User: The target is Kbp, a potassium binding protein. Where on it does this minibinder sit?

Target sequence: MGIFAFVKEAGEKLWDTLTGHEAQAAESLKEHVAKVGLGNPNIQVSVEGDKVIASGEVASQEEKEKILLALGNVAGVSSVEDKITVAQAAPEARFVTVKKGDTLSAIAKAEYGNANAYMKIFEANKPMLSHPDKIYPGQVLRIPE

Starting binder: GPESEEELAERFDRAKDEEFERAEASGGEPYDEFVRRARARFPDLSEEVKDRRRERRAEARAQ

Structure prediction before any mutation:
Amino acid sequence: MGIFAFVKEAGEKLWDTLTGHEAQAAESLKEHVAKVGLGNPNIQVSVEGDKVIASGEVASQEEKEKILLALGNVAGVSSVEDKITVAQAAPEARFVTVKKGDTLSAIAKAEYGNANAYMKIFEANKPMLSHPDKIYPGQVLRIPE
Amino acid sequence: GPESEEELAERFDRAKDEEFERAEASGGEPYDEFVRRARARFPDLSEEVKDRRRERRAEARAQ
Repeated sequence: MGIFAFVKEAGEKLWDTLTGHEAQAAESLKEHVAKVGLGNPNIQVSVEGDKVIASGEVASQEEKEKILLALGNVAGVSSVEDKITVAQAAPEARFVTVKKGDTLSAIAKAEYGNANAYMKIFEANKPMLSHPDKIYPGQVLRIPE
Repeated sequence: GPESEEELAERFDRAKDEEFERAEASGGEPYDEFVRRARARFPDLSEEVKDRRRERRAEARAQ
């Protein structure tokens, strides 16, 4: 449980403005999560300003973390509050924000000492990430152990 | 008319996508290996342009 920070200026562009349209934004966020392949009917989403609140139940820590990232990597979102319960407890992954000029290979080198471990990061961020070249500055990624 | 450098570079990006799909299906391989296969398919695209495509794709997606 906790609040996770995201880069407000970065991410998928789902709306022109968030302020005053929070119910519509929550619906757009749920649709977005479903479109990327992480739809879960047990998850509720609400929006308060530029904060997204996620609640409900998922089977695994990995599923929860991917949903949090899919919600947070949306332009206009500065934070996601995690109120999701997880049926099967597991260690939390680390989150890393992509910097300008980063590649998955460079991140893998920095995080694991091995640029060839980029596939591990790629798999940890599927299905939001469809190709290792398609990361962008301000995107937050899961870094598995 | 002849294909622009940008059109050629976009086809190179799609070839990298194809080779990555193959690499993923085989259980993974080093990044340089599948990219080398894609590079070989595009002898008319300069190596300098090929080297920069990863960053340019990231910049395009961010915008």

Advisor: The site centres on the target's loop from H131 to Y136 and a neighbouring helical patch of Y118, M119 and F122. Binder helix 1 rests F20 on target M119, F122, H131 and P132, and helix 2 sets Y31 against target Y118. Binder K16, R54 and R57 form salt bridges with target D133. All structures and binding effects here are computed predictions, not measurements.

User: What do E21D and F34Y do in trial 1?

Advisor: The pair ranks lower, so the start remains the incumbent, the best design so far. Binder E21 in helix 1 has no steady contact, while F34 in helix 2 grazes target Y118 and P132. The variant cannot be placed reliably, leaving the effects of the shorter acid and added hydroxyl unexplained.

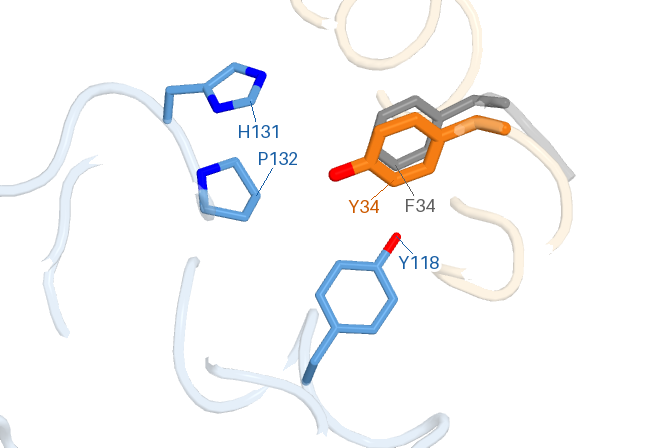
F34Y beside target Y118, H131 and P132, with the old side chain gray, the new one orange and target residues blue. The close-ups each come from a single predicted structure, whose polar contacts are dashed; the text counts only contacts that most of the models share.

User: Trial 2 pairs F34Y with V49E. What happens?

Advisor: This is predicted to weaken binding and is dropped. Binder V49 in helix 3 has no lasting target contact, and the variant's position is uncertain. F34Y is common to both setbacks, which suggests tyrosine suits this background poorly, though neither trial isolates it.

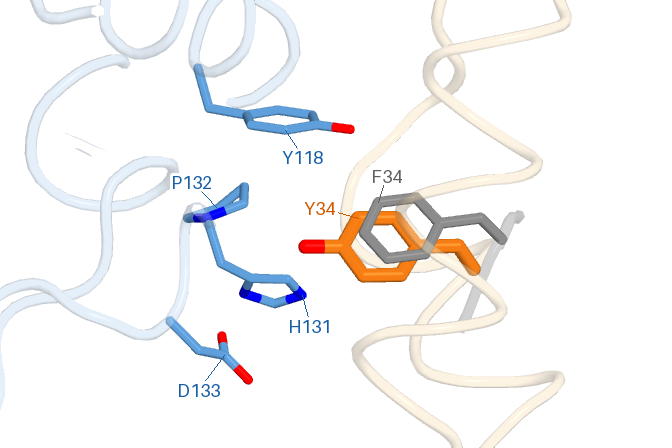
F34Y near target Y118, H131, P132 and D133.

User: And trial 3, with D17G, E29A and R54Y?

Advisor: It ranks far lower, with no dependable pose. In the incumbent, binder D17 hydrogen-bonds to target H131, the E29 backbone bonds to target Y118, and R54 engages target T103 and D133. Tyrosine cannot replace arginine's salt bridge, and glycine may loosen helix 1.

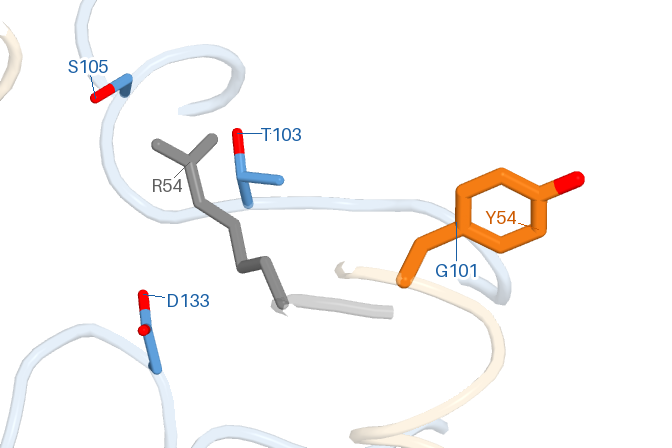
R54Y laid onto the earlier design's pose, near target G101, T103, S105 and D133.

User: How do K16Y, F20L and E29D fare in trial 4?

Advisor: By the model, this variant is far less likely to bind. Its placement is unresolved, but K16Y removes a charge paired with target D133, and leucine may fill F20's hydrophobic patch less fully than a ring does. E29D shortens the binder's loop residue beside target Y118.

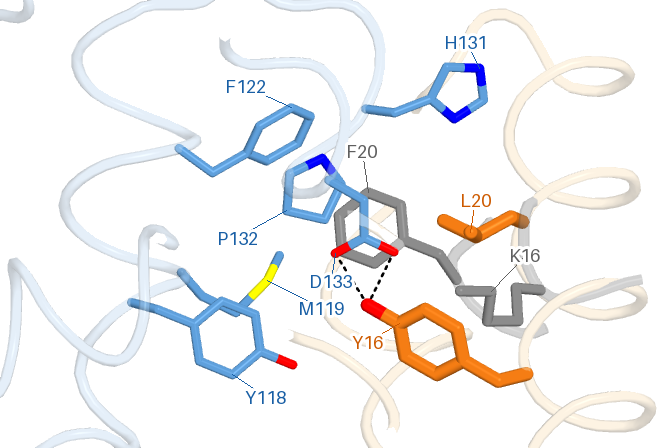
F20L and K16Y among target Y118, M119, F122 and H131 to D133.

User: What about E24W, P30T and Y31L in trial 5?

Advisor: The predicted effect is strongly negative, and no clear pose emerges. Binder E24 loses the charge that pairs with target K126, and leucine cannot reproduce Y31's hydrogen bond to target D133. Replacing P30, which leans on target N116, may also relax the binder's loop.

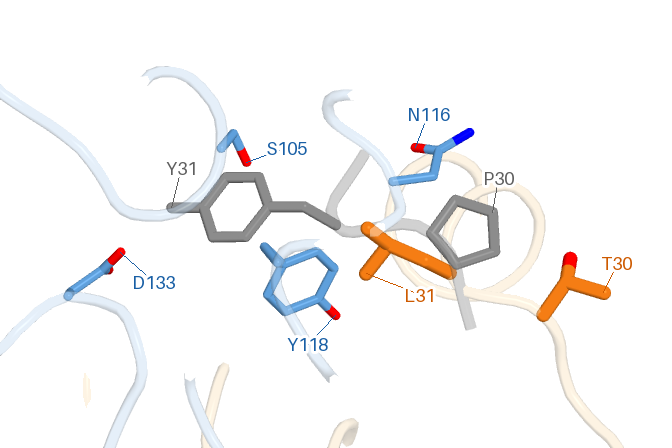
Y31L and P30T laid onto the earlier design's pose, near target S105, N116, Y118 and D133.

User: Trial 6 makes K16Y, R22E and P30D. How does it compare?

Advisor: It ranks lower and has no trustworthy pose. Binder R22 in helix 1 lacks a steady partner, so likelier causes are the loss of K16's salt bridge to target D133 or of the rigid proline beside target N116.

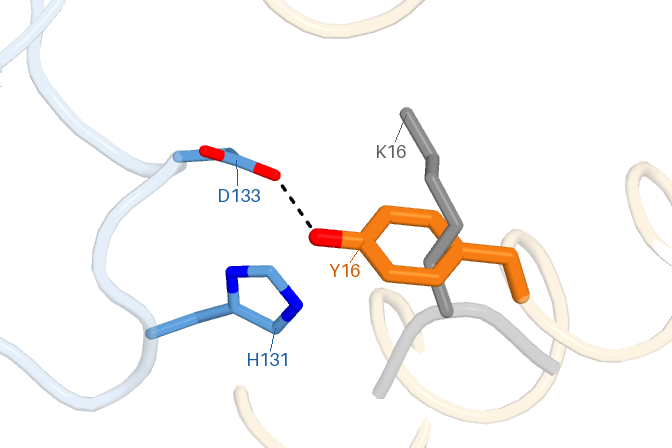
K16Y next to target H131 and D133.

User: What follows from V49E and R53L in trial 7?

Advisor: They are predicted to strengthen binding, and this becomes the incumbent. Neither helix 3 position contacts the target steadily, before or after, so the benefit is presumably indirect. Binder D17 trades target H131 for a salt bridge with K134, binder K16 gains a backbone hydrogen bond with target H131, and binder Y31 reaches target T103. Binder E24 loses its bridge to target K126.

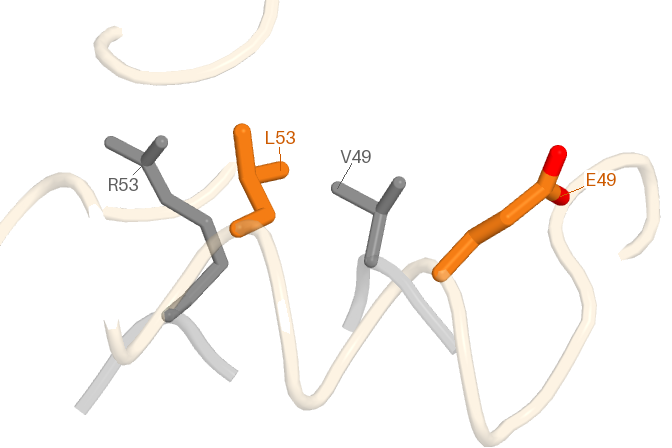
V49E and R53L with the old binder laid onto the new pose, and no target residue close enough to draw.

User: And D13Y, D17A and R61N in trial 8?

Advisor: Predicted binding is much weaker, with no reliable placement. In the incumbent, binder D13, D17 and R61 all meet target K134. The substitutions remove acids around that lysine, and asparagine is probably too short to lie along target K134 and Y136 as arginine does.

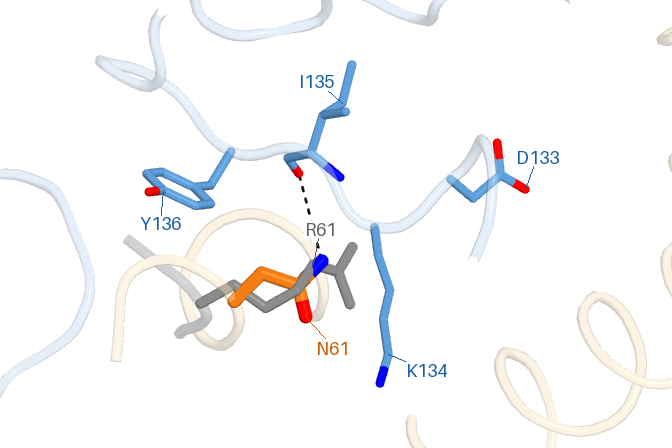
R61N beside target D133, K134, I135 and Y136.

User: What do E29K and Q63S do in trial 9?

Advisor: They rank far lower. Binder K29 keeps the backbone hydrogen bond to target Y118, and terminal S63 gains one with target K13, which glutamine only brushes. Binder F20 loses contact with target M119. These small changes hardly explain so large a drop, although the charge reversal may contribute.

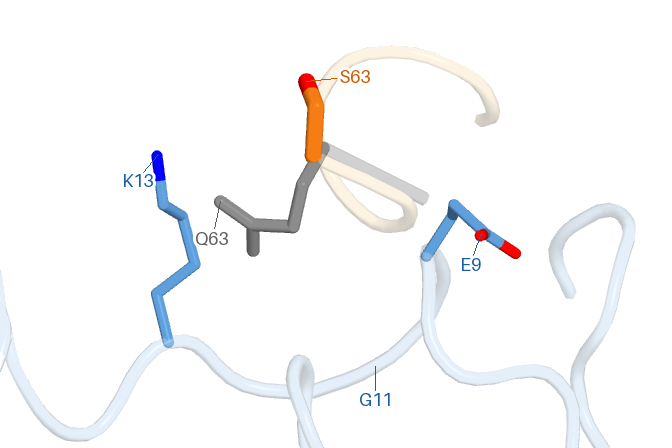
Q63S near target E9, G11 and K13.

User: Trial 10 brings K16M, F34V and R61L. What is the result?

Advisor: The predicted effect is positive, and all three are carried forward. Binder M16 gives up the salt bridge to target D133, V34 only skims target Y118, and L61 preserves the packing against target K134 and Y136. The pose shifts: binder D17 and E21 engage target H131, while binder F20 leaves target M119, F122 and H131 and gains D133. The new seating may outweigh the losses, but no single substitution can take credit.

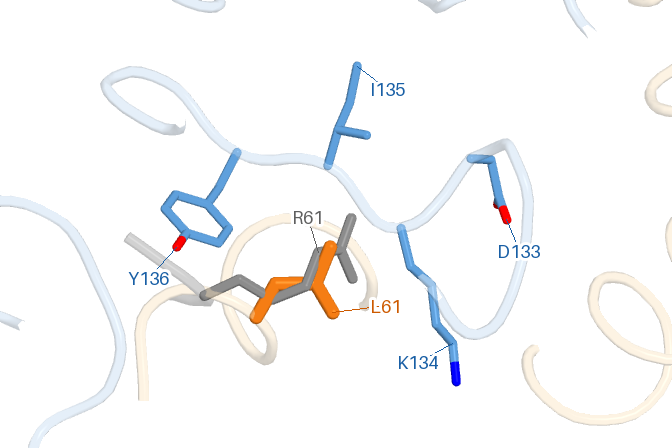
R61L alongside target D133, K134, I135 and Y136.

User: How about E24S and E29R in trial 11?

Advisor: The model makes binding far less likely. In this incumbent, binder E24 lies against target M119 and F122 and bridges to K126, whereas the short, neutral serine merely grazes M119. Binder R29 keeps the backbone bond to target Y118, but L61 slips off target Y136. Lost packing and charge pairing plausibly contribute.

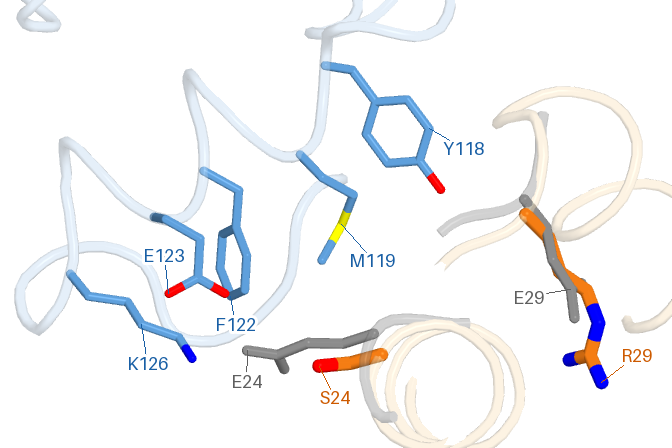
E24S and E29R with target Y118, M119, F122, E123 and K126.

User: What comes of M16K, E21D and L61R in trial 12?

Advisor: Predicted binding is about unchanged, so the incumbent stays. Binder K16 regains its bridge to target D133, D21 keeps the hydrogen bond to target H131, and R61 bonds to the target backbone from D133 to I135. However, binder Y31 and R57 lose contacts with target D133, and binder D13 brings a like charge near it. Gains and losses may cancel.

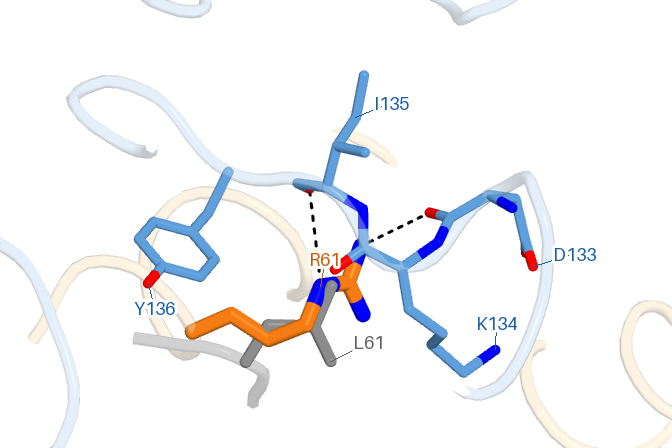
L61R beside target D133, K134, I135 and Y136.

User: And trial 13, with D17Q, E29W and P30Y?

Advisor: It ranks far lower and cannot be positioned with confidence. Binder D17 touches target H131 and pairs with K134, a salt bridge that neutral glutamine cannot make. Bulky aromatics may also distort the binder's loop beside target N116 and Y118.

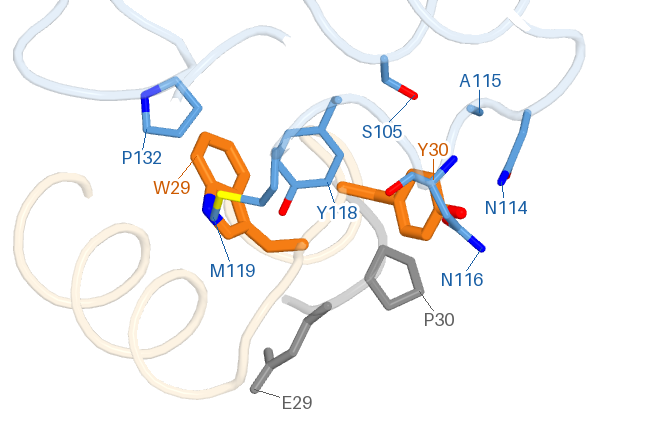
E29W and P30Y laid onto the earlier design's pose, near target N116, Y118 and M119.

User: Trial 14 uses D17M, E29V and P30I. How do those do?

Advisor: They are predicted to weaken binding greatly, again without a settled pose. Methionine also removes the charge facing target K134. Branched valine and isoleucine may disfavor the loop shape that presents the binder's backbone to target Y118.

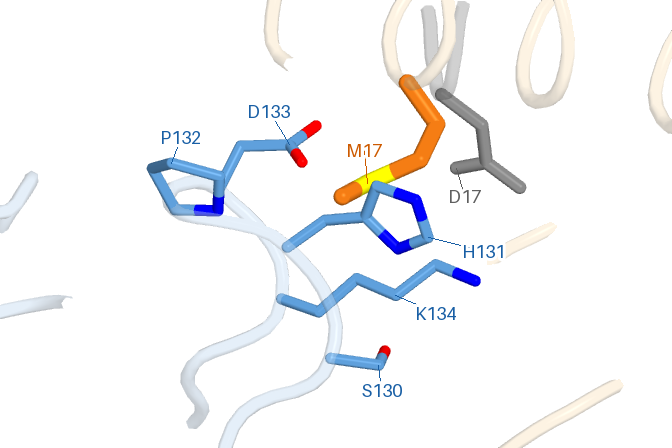
D17M laid onto the earlier design's pose, near target S130 to K134.

User: What about D17T, A23K and L61M in trial 15?

Advisor: The predicted effect is strongly negative. Binder T17 still touches target H131 but loses K134, and binder M61 holds target Y136 while also losing K134. In helix 1, K23 lacks alanine's light contact with target Y118 and M119, and E24 parts from target M119 and K126. The binder seems to lose its hold on both the loop and the helical patch.

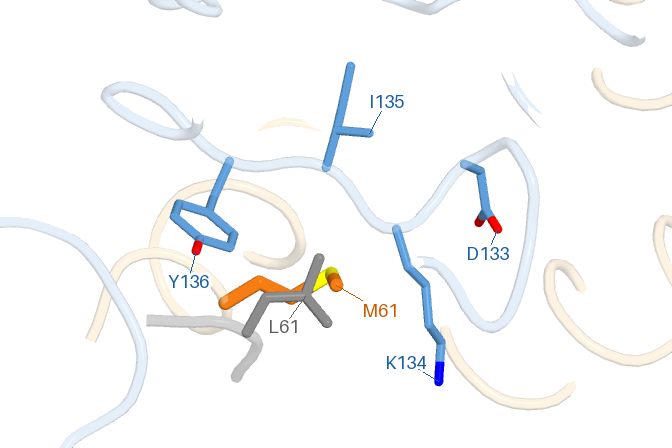
L61M near target D133, K134, I135 and Y136.

User: How does trial 16 go, with E24R, P30L and Y31L?

Advisor: This variant ranks far lower, and its placement is uncertain. Arginine puts a positive charge where binder E24 pairs with target K126. Leucine probably cannot match Y31's spread across target T103, S105, Y118 and D133, and the binder's loop again loses its proline.

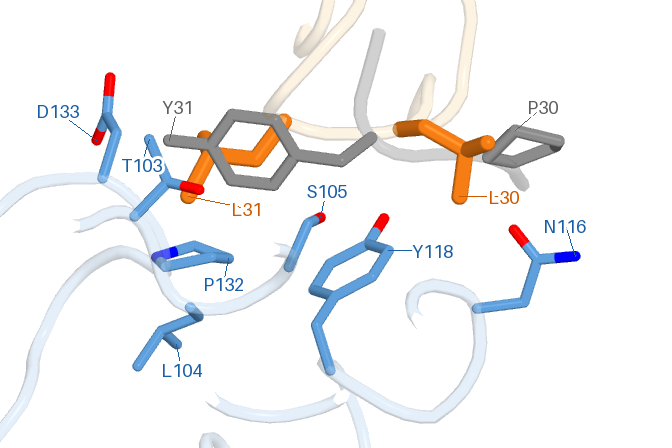
Y31L and P30L among target T103, S105, N116, Y118 and D133.

User: And F20I, E29I and L61M in trial 17?

Advisor: Binding is far less likely, by the model, with no firm pose to interpret. Isoleucine may fit target P132 and D133 less well than binder F20's flat ring. The other substitutions alter positions facing target Y118, K134 and Y136, so the causes cannot be separated.

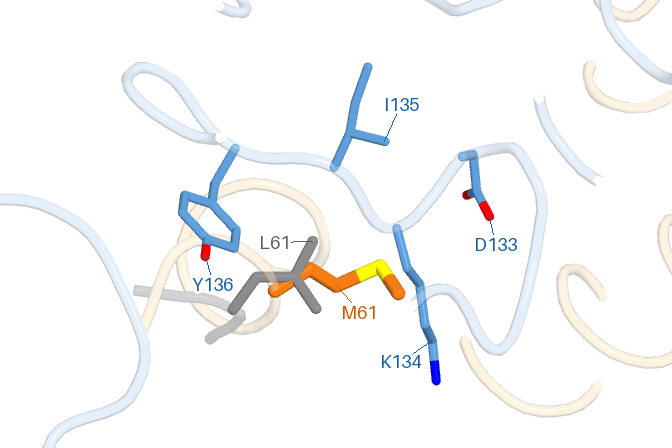
L61M laid onto the earlier design's pose, beside target D133 to Y136.

User: What do E21D, V34Y and L61R do in trial 18?

Advisor: They rank higher, giving a new incumbent. Binder D21 keeps the hydrogen bond to target H131, and Y34 rests against target Y118, which valine scarcely reaches. Binder R61 retains leucine's packing and adds hydrogen bonds to the target backbone at D133, K134 and I135, despite K134's like charge. Binder D13 gains a bridge to target K134 and F20 returns to target M119, while binder R57 loses its bridge to D133.

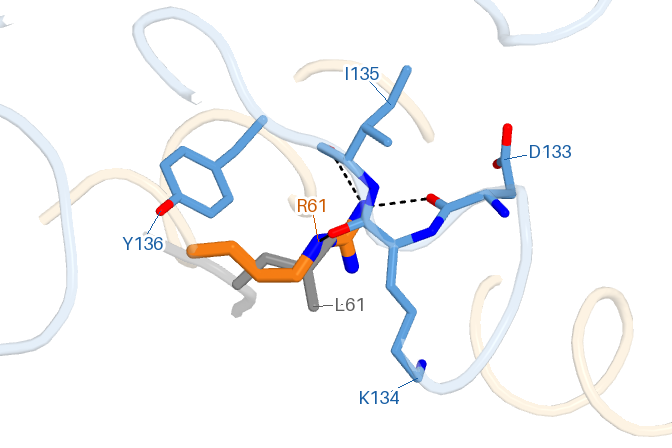
L61R against target D133, K134, I135 and Y136.

User: Which design is best overall?

Advisor: The trial 18 design, which ranks far above the start and has a confidently predicted interface: GPESEEELAERFDRAMDEEFDRAEASGGEPYDEYVRRARARFPDLSEEEKDRLRERRAEARAQ

It carries K16M, E21D, F34Y, V49E and R53L. E21D and F34Y rank lower together in trial 1, so their value appears to depend on the surrounding sequence.

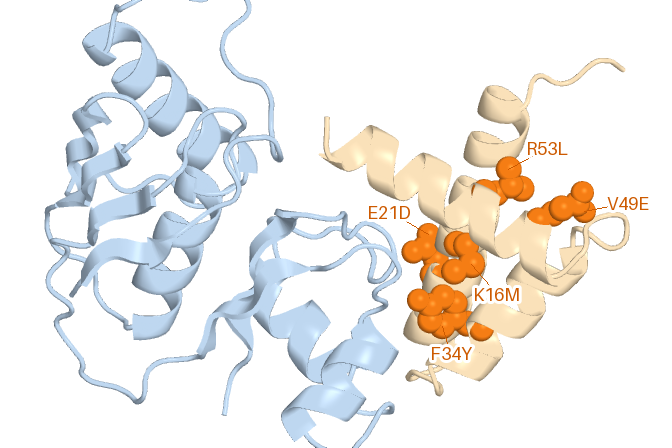
The final complex, with the target pale blue, the binder pale orange and side chains that differ from the start as orange spheres.

User: What does this target want from a binder?

Advisor: The predictions favor an aromatic centre, with binder F20 on target M119, F122, H131 and P132, and binder Y31 and Y34 on target Y118. Around it they favor acids at binder 13 and 17 for target K134, and a hydrogen-bonding acid at 21 for target H131. Arginine at 54 suits target D133, which methionine at 16 can flank without a charge. Position 61 suits a side chain that covers target K134 and Y136, with arginine also bonding to their loop's backbone.

The predictions disfavor aliphatic replacements for binder F20 or Y31, removing the charge of D17, E24 or R54, and altering the E29 and P30 loop. Those substitutions always come with others, so each warning is an inference from combinations.